Interface edits in a minibinder against an Arenibacter four-helix bundle protein

The target is a four-helix bundle protein from Arenibacter.

Target sequence: MAKVERFEDLVIWQLAREICNKVHQIFETTSLGSNYALRNQMDKSSGSIMDNISEGFERNGNREFIQFLRIAKASCGELRSQLYRVLDRNHINRSSFEVLYELVLLESKKKSAPLLVTCPDQSTRGQNSTNNNLEH

Starting binder sequence: EPPDVSKLSPEDRANLREIAELVYDIADMLGIDPYAFKNAVRERFPSEEEKAMFDLSFEEVVREREQ

In silico complex, binder last:
């Protein structure tokens, strides 16, 4: 116990807490506050990241830790999907979406500028083909 | 007197490997330096054998994910 840090000292927990605070601020300041179904889903997903990291940290067994980390990982994906739904329904503007989206997908601060993310799923956007149409 | 990871059961080694995978994947999804999270989680393990096995497993995950 003497060398065990509190979960409050974990950088990843502090980031999850910041995400929860930003999500709540959006409930208070935008039309998302009136979309009760979506806001409740987002409150659960964002809180789940924070709560499962802390609960996993407090458990003694490695098998239990794995289970809580699995839930935290799934909740990250859920929140990212929900942020697109918030944008698509015009609850937030693009500027606010990019701030929160980058917080959830924050690149390492080792580089001076974020790299453009090229995920395997970039093909789902289909927008890359338009660049070929601008051939000079 | 280096840590002897052969003292760990196959189940213990598999669990430490899965923790290493989850630690890397969560940090990567949140855009955090995976080593910052790895180092914090490392201190959770009570034995030097577990710490050593986790370190080895994490380096394997890094090589696999970044190839």
């Amino acid at each position: 116990m003497a060398k065990v840090e509190r979960f409050e000292d974990l950088v990843i927990w502090q980031l999850a807490r910041e995400i929860c605070n930003k999500v709540h601020q959006i409930f208070e300041t935008t039309s998302l506050g009136s979309n009760y179904a979506l806001r409740n889903q987002m409150d659960k997903s964002s809180g789940s990241i924070m709560d499962n990291i802390s609960e996993g940290f407090e458990r003694n067994g490695n098998r239990e830790f794995i289970q809580f980390l699995r839930i935290a990982k799934a909740s990250c994906g859920e929140l990212r999907s929900q942020l697109y739904r918030v944008l698509d329904r015009n609850h937030i503007n693009r500027s606010s979406f990019e701030v929160l989206y980058e917080l959830v997908l924050l690149e390492s601060k080792k580089k001076s500028a974020p790299l453009l993310v090229t995920c395997p799923d970039q093909s789902t956007r289909g927008q890359n083909s338009t660049n070929n149409n601008l051939e000079h | 007197e280096p840590p002897d990871v052969s003292k760990l059961s196959p189940e213990d080694r598999a669990n430490l490997r899965e923790i290493a995978e989850l630690v890397y994947d969560i940090a990567d999804m949140l855009g955090i330096d995976p080593y910052a999270f790895k180092n914090a989680v490392r201190e959770r393990f009570p034995s030097e054998e577990e710490k050593a096995m986790f370190d080895l497993s994490f380096e394997e995950v890094v090589r696999e994910r970044e190839q």

Every structure and binding effect described here is predicted by computation, not measured.

1. The first mutant is E18F+L30S. In binder helix 1, E18 lies against target I66 and forms a salt bridge with target R70, while L30 touches target I12 and C76 and shares a backbone hydrogen bond with target L106. Computed binding goes down sharply from the start. No reliable pose emerges, and either the lost charge pair or the loss of leucine's nonpolar bulk could be responsible.

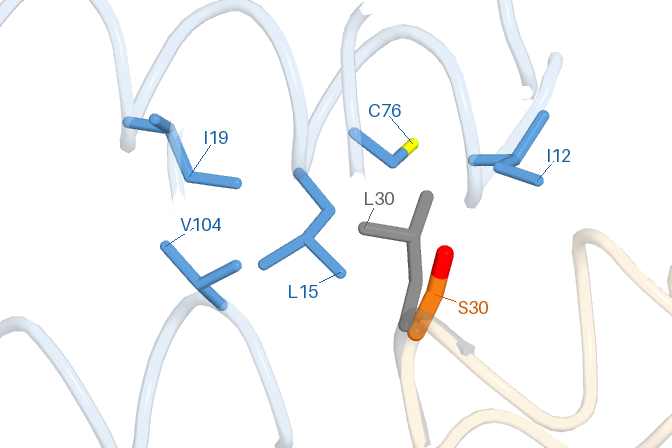
L30S overlaid on the earlier pose near target I12, L15 and C76, with the old side chain gray, the new one orange and target residues blue. Only one of the repeated predictions is pictured each time, with dashes for its possible hydrogen bonds; only those that persist from model to model count as bonds in the text.

2. L22G+G31M changes a helix 1 leucine resting on target I66, L69 and R70, and a loop glycine whose backbone hydrogen-bonds to target L106 and S108. The result is a large predicted loss, and the binder cannot be placed with confidence. Glycine at 22 may leave a cavity and weaken the helix, while methionine at 31 may restrict the turn.

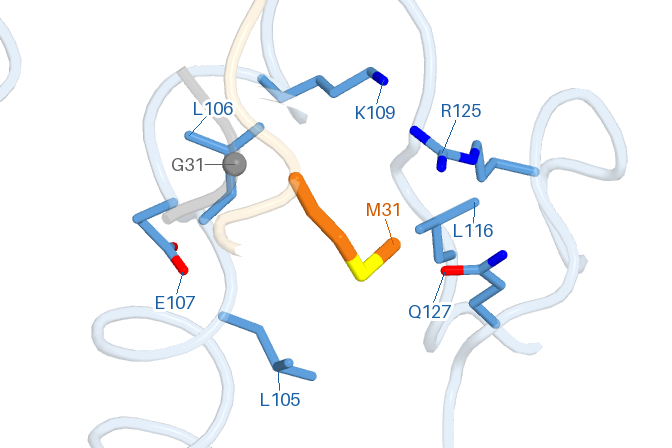
G31M with target L105, L106, E107 and K109.

3. E18W alone replaces the glutamate that contacts target I66 and pairs with target R70. This edit is expected to hurt badly. With no dependable pose, new contacts are unknown, but a bulky neutral ring probably suits a site beside arginine less well than an acid does.

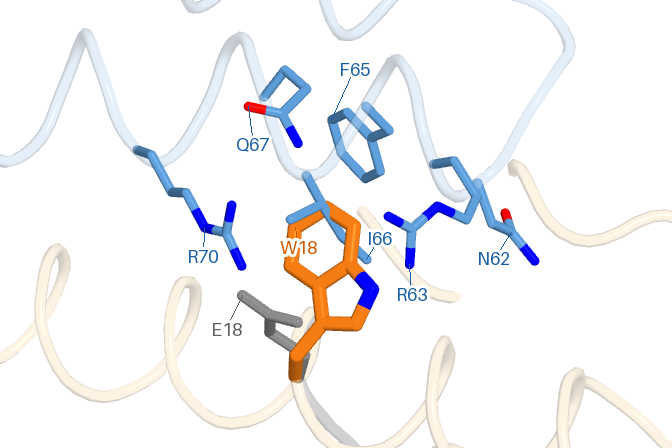
E18W overlaid on the earlier pose, with target R63, I66 and R70.

4. V41H alters the helix 2 valine that sits against target F65. The modelled interface deteriorates severely, leaving the binding mode uncertain. Histidine is larger and more polar than valine and may fit poorly against the phenyl ring.

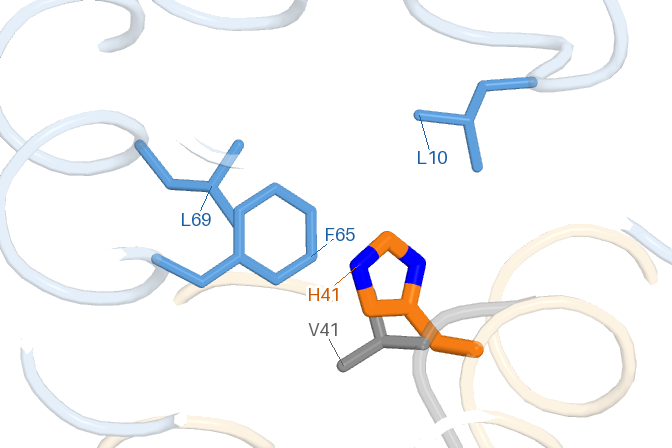
V41H with target L10, F65 and L69.

5. I19K+I26L edits helix 1, where I19 touches target N62, F65 and I66, and I26 touches target I12, L69 and K73. The mutant is far inferior by the score, so the starting design remains the running best. No convincing complex is predicted. Burying a lysine charge seems the likelier cause, although this pair does not separate the edits.

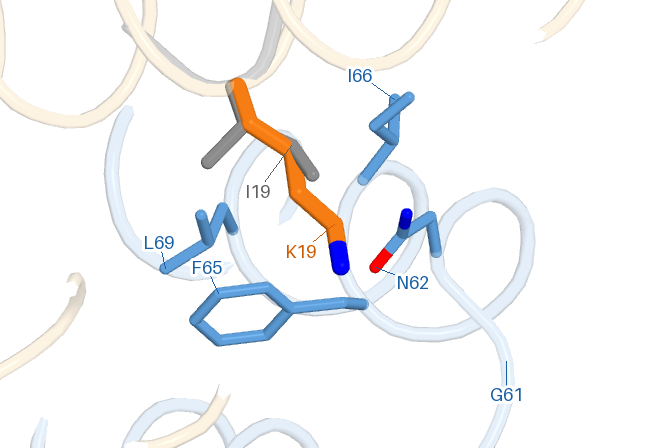
Binder edit I19K overlaid on the earlier pose, with target N62, F65 and I66.

6. N39E+F45N changes a helix 2 residue with no stable target contact and a loop phenylalanine that leans on target N62. Computed binding goes up, and both edits enter the running best. E39 makes no lasting contact and N45 only grazes target N62. Elsewhere, binder R44 gains contact with target F57, and binder G31 loses its hydrogen bond to target L106. Removing the ring may let R44 settle differently, but neither edit can be credited alone.

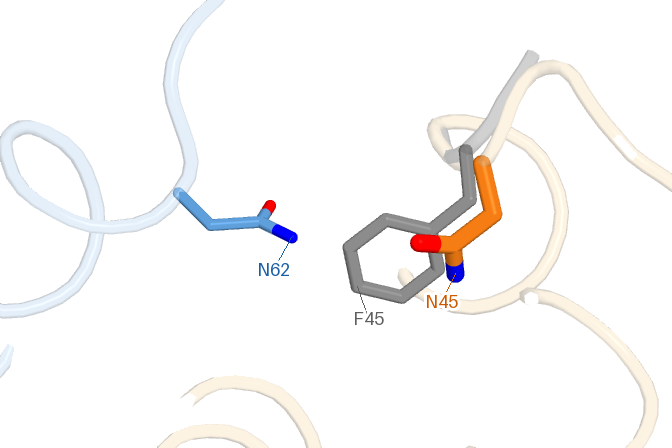
F45N beside target N62.

7. In E18H+L30I, the outgoing glutamate contacts target I66 and R70, and the leucine at this stage touches target I12, I49 and C76. A large predicted loss follows. H18 still meets target I66 but lacks the salt bridge, and I30 exchanges target I49 for target L15. The missing charge is a plausible cause, and isoleucine's different branching may add to it.

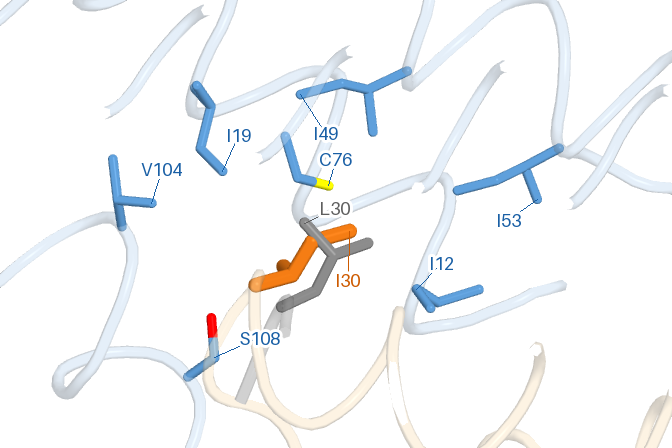
L30I with target I12, I49, I53 and C76.

8. M29A+N45K replaces a helix 1 methionine lying across target K73 and C76, and the loop asparagine that brushes target N62. Computed binding drops steeply, and the pose becomes unreliable. Alanine probably cannot cover the surface that methionine does, and the added lysine may be unwelcome near target R59 and R63.

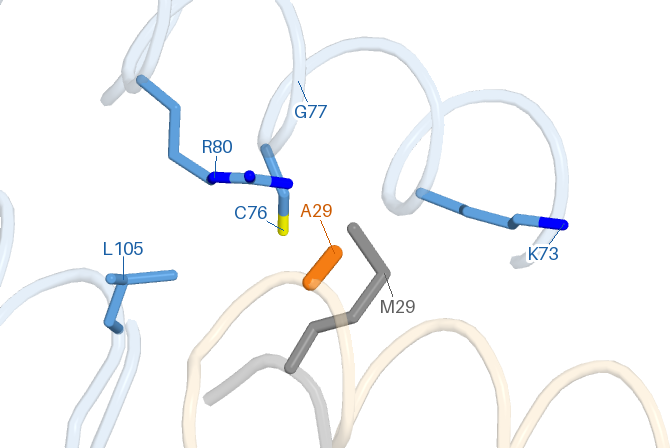
M29A with target K73, C76 and G77.

9. L30E+P34D puts acids in place of the leucine touching target I12, I49 and C76 and a helix 2 proline without a regular target partner. The pair is expected to hurt greatly, and no trustworthy pose is found. A carboxylate in this nonpolar pocket is likely costly, though removing proline could also alter the start of helix 2.

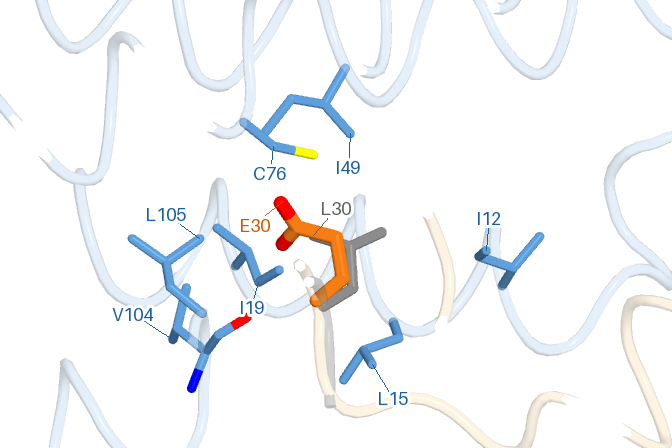
L30E overlaid on the earlier pose, with target I12, L15, I49 and C76.

10. L22Q+D25E changes the middle of helix 1, where L22 contacts target I66, L69, R70 and K73, and D25 forms a salt bridge with that lysine. By the score, this mutant is far inferior to the running best, and its placement is unresolved. Glutamine brings a polar amide into hydrophobic packing, while glutamate keeps the charge but extends its reach. Either could spoil the fit.

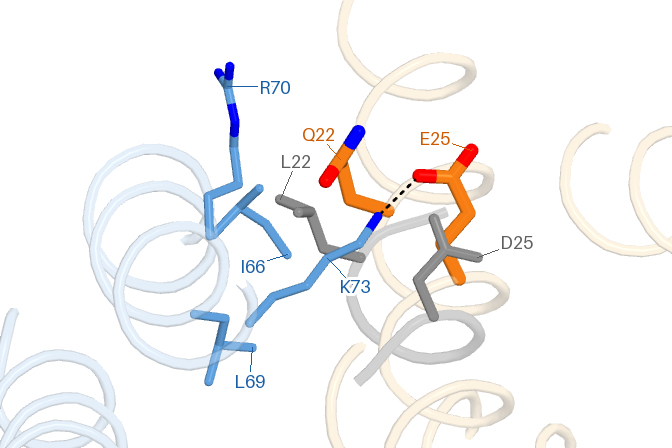
L22Q+D25E with target I66, L69, R70 and K73.

11. V41Y substitutes tyrosine for the valine next to target F65. The modelled interface deteriorates markedly. Y41 keeps that contact and adds a hydrogen bond to target N62, but the binder shifts on the target. Together with V41H, this suggests that the site has little room for a ring, even one that makes an extra bond.

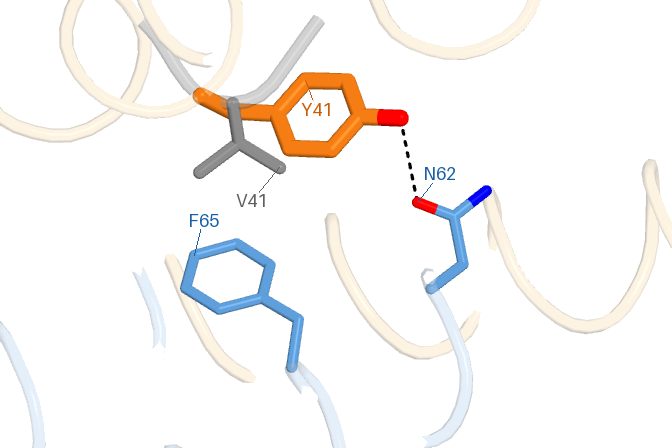
V41Y with target N62 and F65.

12. E11K+L30F edits both ends of helix 1: E11 forms a salt bridge with target R63, and L30 sits among target I12, I49 and C76. The predicted loss is large, with no well-defined complex. Lysine may repel the arginine, and phenylalanine may overfill the pocket.

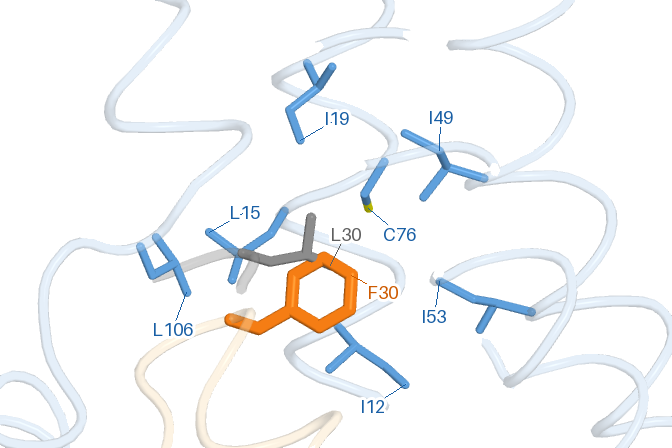
L30F with target I12, L15, I49 and C76.

13. I26L by itself changes the helix 1 isoleucine touching target I12, L69 and K73. The modelled interface improves, and the edit is carried forward. L26 keeps target L69 and K73 and trades target I12 for A72, while binder I32 picks up target V11. Leucine branches farther from the backbone, which may suit the space over the small alanine. The result also points to I19K as the main problem in mutant 5, although the backgrounds differ.

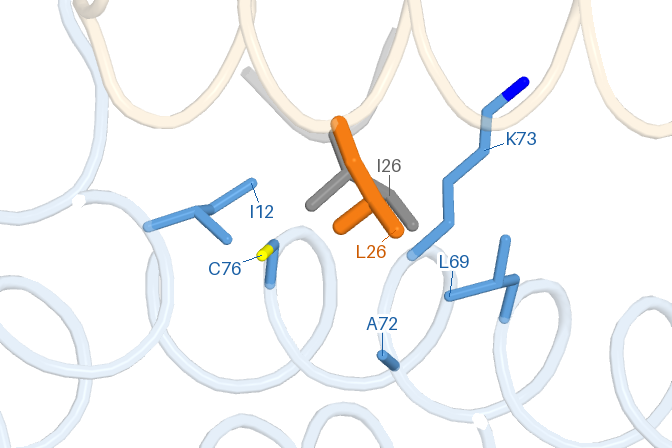
I26L with target I12, L69, A72 and K73.

14. N15L+F54L replaces a helix 1 asparagine touching target I66 and a helix 3 phenylalanine with no persistent target contact. Computed binding is essentially unchanged, and neither edit is kept. Binder L15 reaches target N62 as well as I66, while binder I32 loses target V11. These differences may cancel or simply matter little.

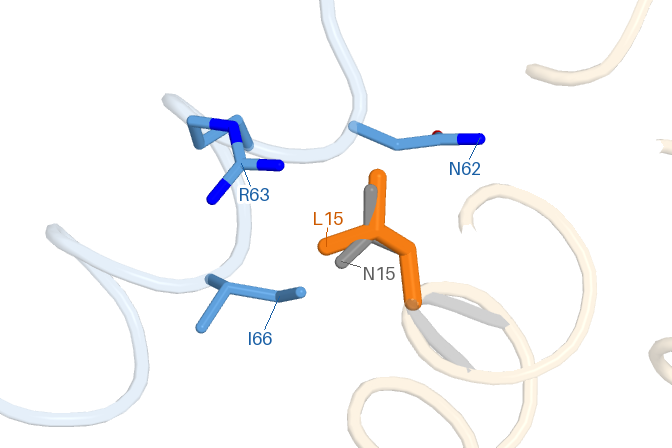
N15L, with the earlier binder overlaid on the new pose, near target N62, R63 and I66.

15. D28Y+A36E changes a helix 1 aspartate resting on target S108 and a helix 2 alanine that has no consistent target contact. The pair gives a predicted gain and joins the running best. Y28 only skims target L105 and L106, while E36 lies against target V11, which binder I32 no longer touches. Glutamate's longer reach may help, but the contacts do not clearly explain the gain or assign it to either edit.

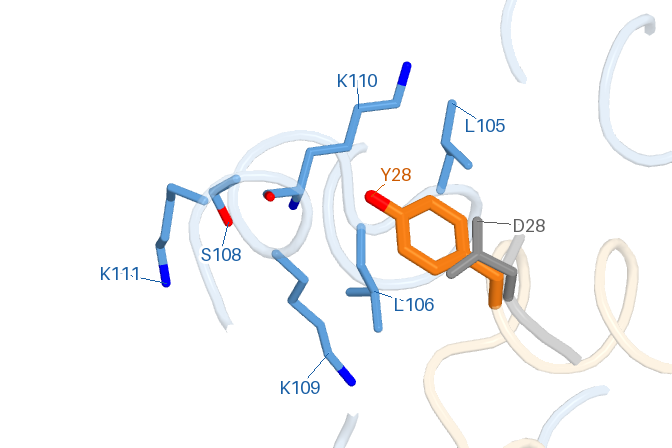
D28Y with target L105, L106 and S108.

16. E18A+G31W replaces the glutamate contacting target I66 and R70, and the loop glycine now in marginal contact with target L106 and K109. Computed binding falls far below that of the running best, and no credible pose remains. Alanine cannot form the salt bridge, and tryptophan may crowd or strain the loop.

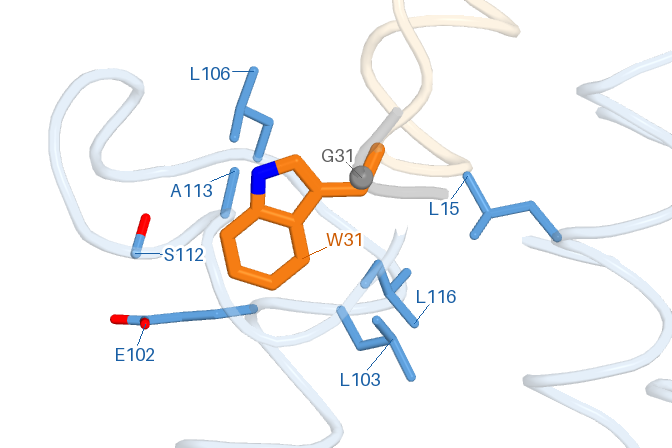
G31W with target L15, L103 and L106.

The best design overall carries I26L+D28Y+A36E+N39E+F45N. Its computed binding is far above that of the start, and its interface is predicted with confidence.

Final binder sequence: EPPDVSKLSPEDRANLREIAELVYDLAYMLGIDPYEFKEAVRERNPSEEEKAMFDLSFEEVVREREQ

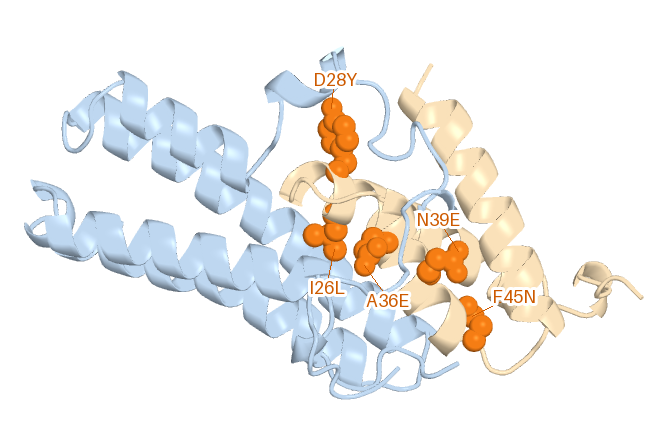
The whole final complex, with the target pale blue, the binder pale orange and side chains that differ from the start as orange spheres.

The predictions favor a binder whose helix 1 presents a nonpolar stripe, I19, L22, L26, M29 and L30, to the target surface running from F65 and I66 through L69 and A72 to C76 and I12. Binder I32 and F37 extend the cover over target I12, while compact V41 and the long R44 side chain meet target F65. Acids flank the stripe, with binder E11, E18 and D25 pairing with target R63, R70 and K73, respectively.

Single edits give the clearest predicted preferences: leucine over isoleucine at binder position 26, valine over histidine or tyrosine at 41, and glutamate over tryptophan at 18. The peripheral edits N39E+F45N and D28Y+A36E are favored as pairs. On the weaker evidence of combined edits, the predictions also favor keeping binder L30 and G31, and disfavor shrinking the stripe's side chains, placing polar or charged groups within it, or removing the acids that face the target's arginines.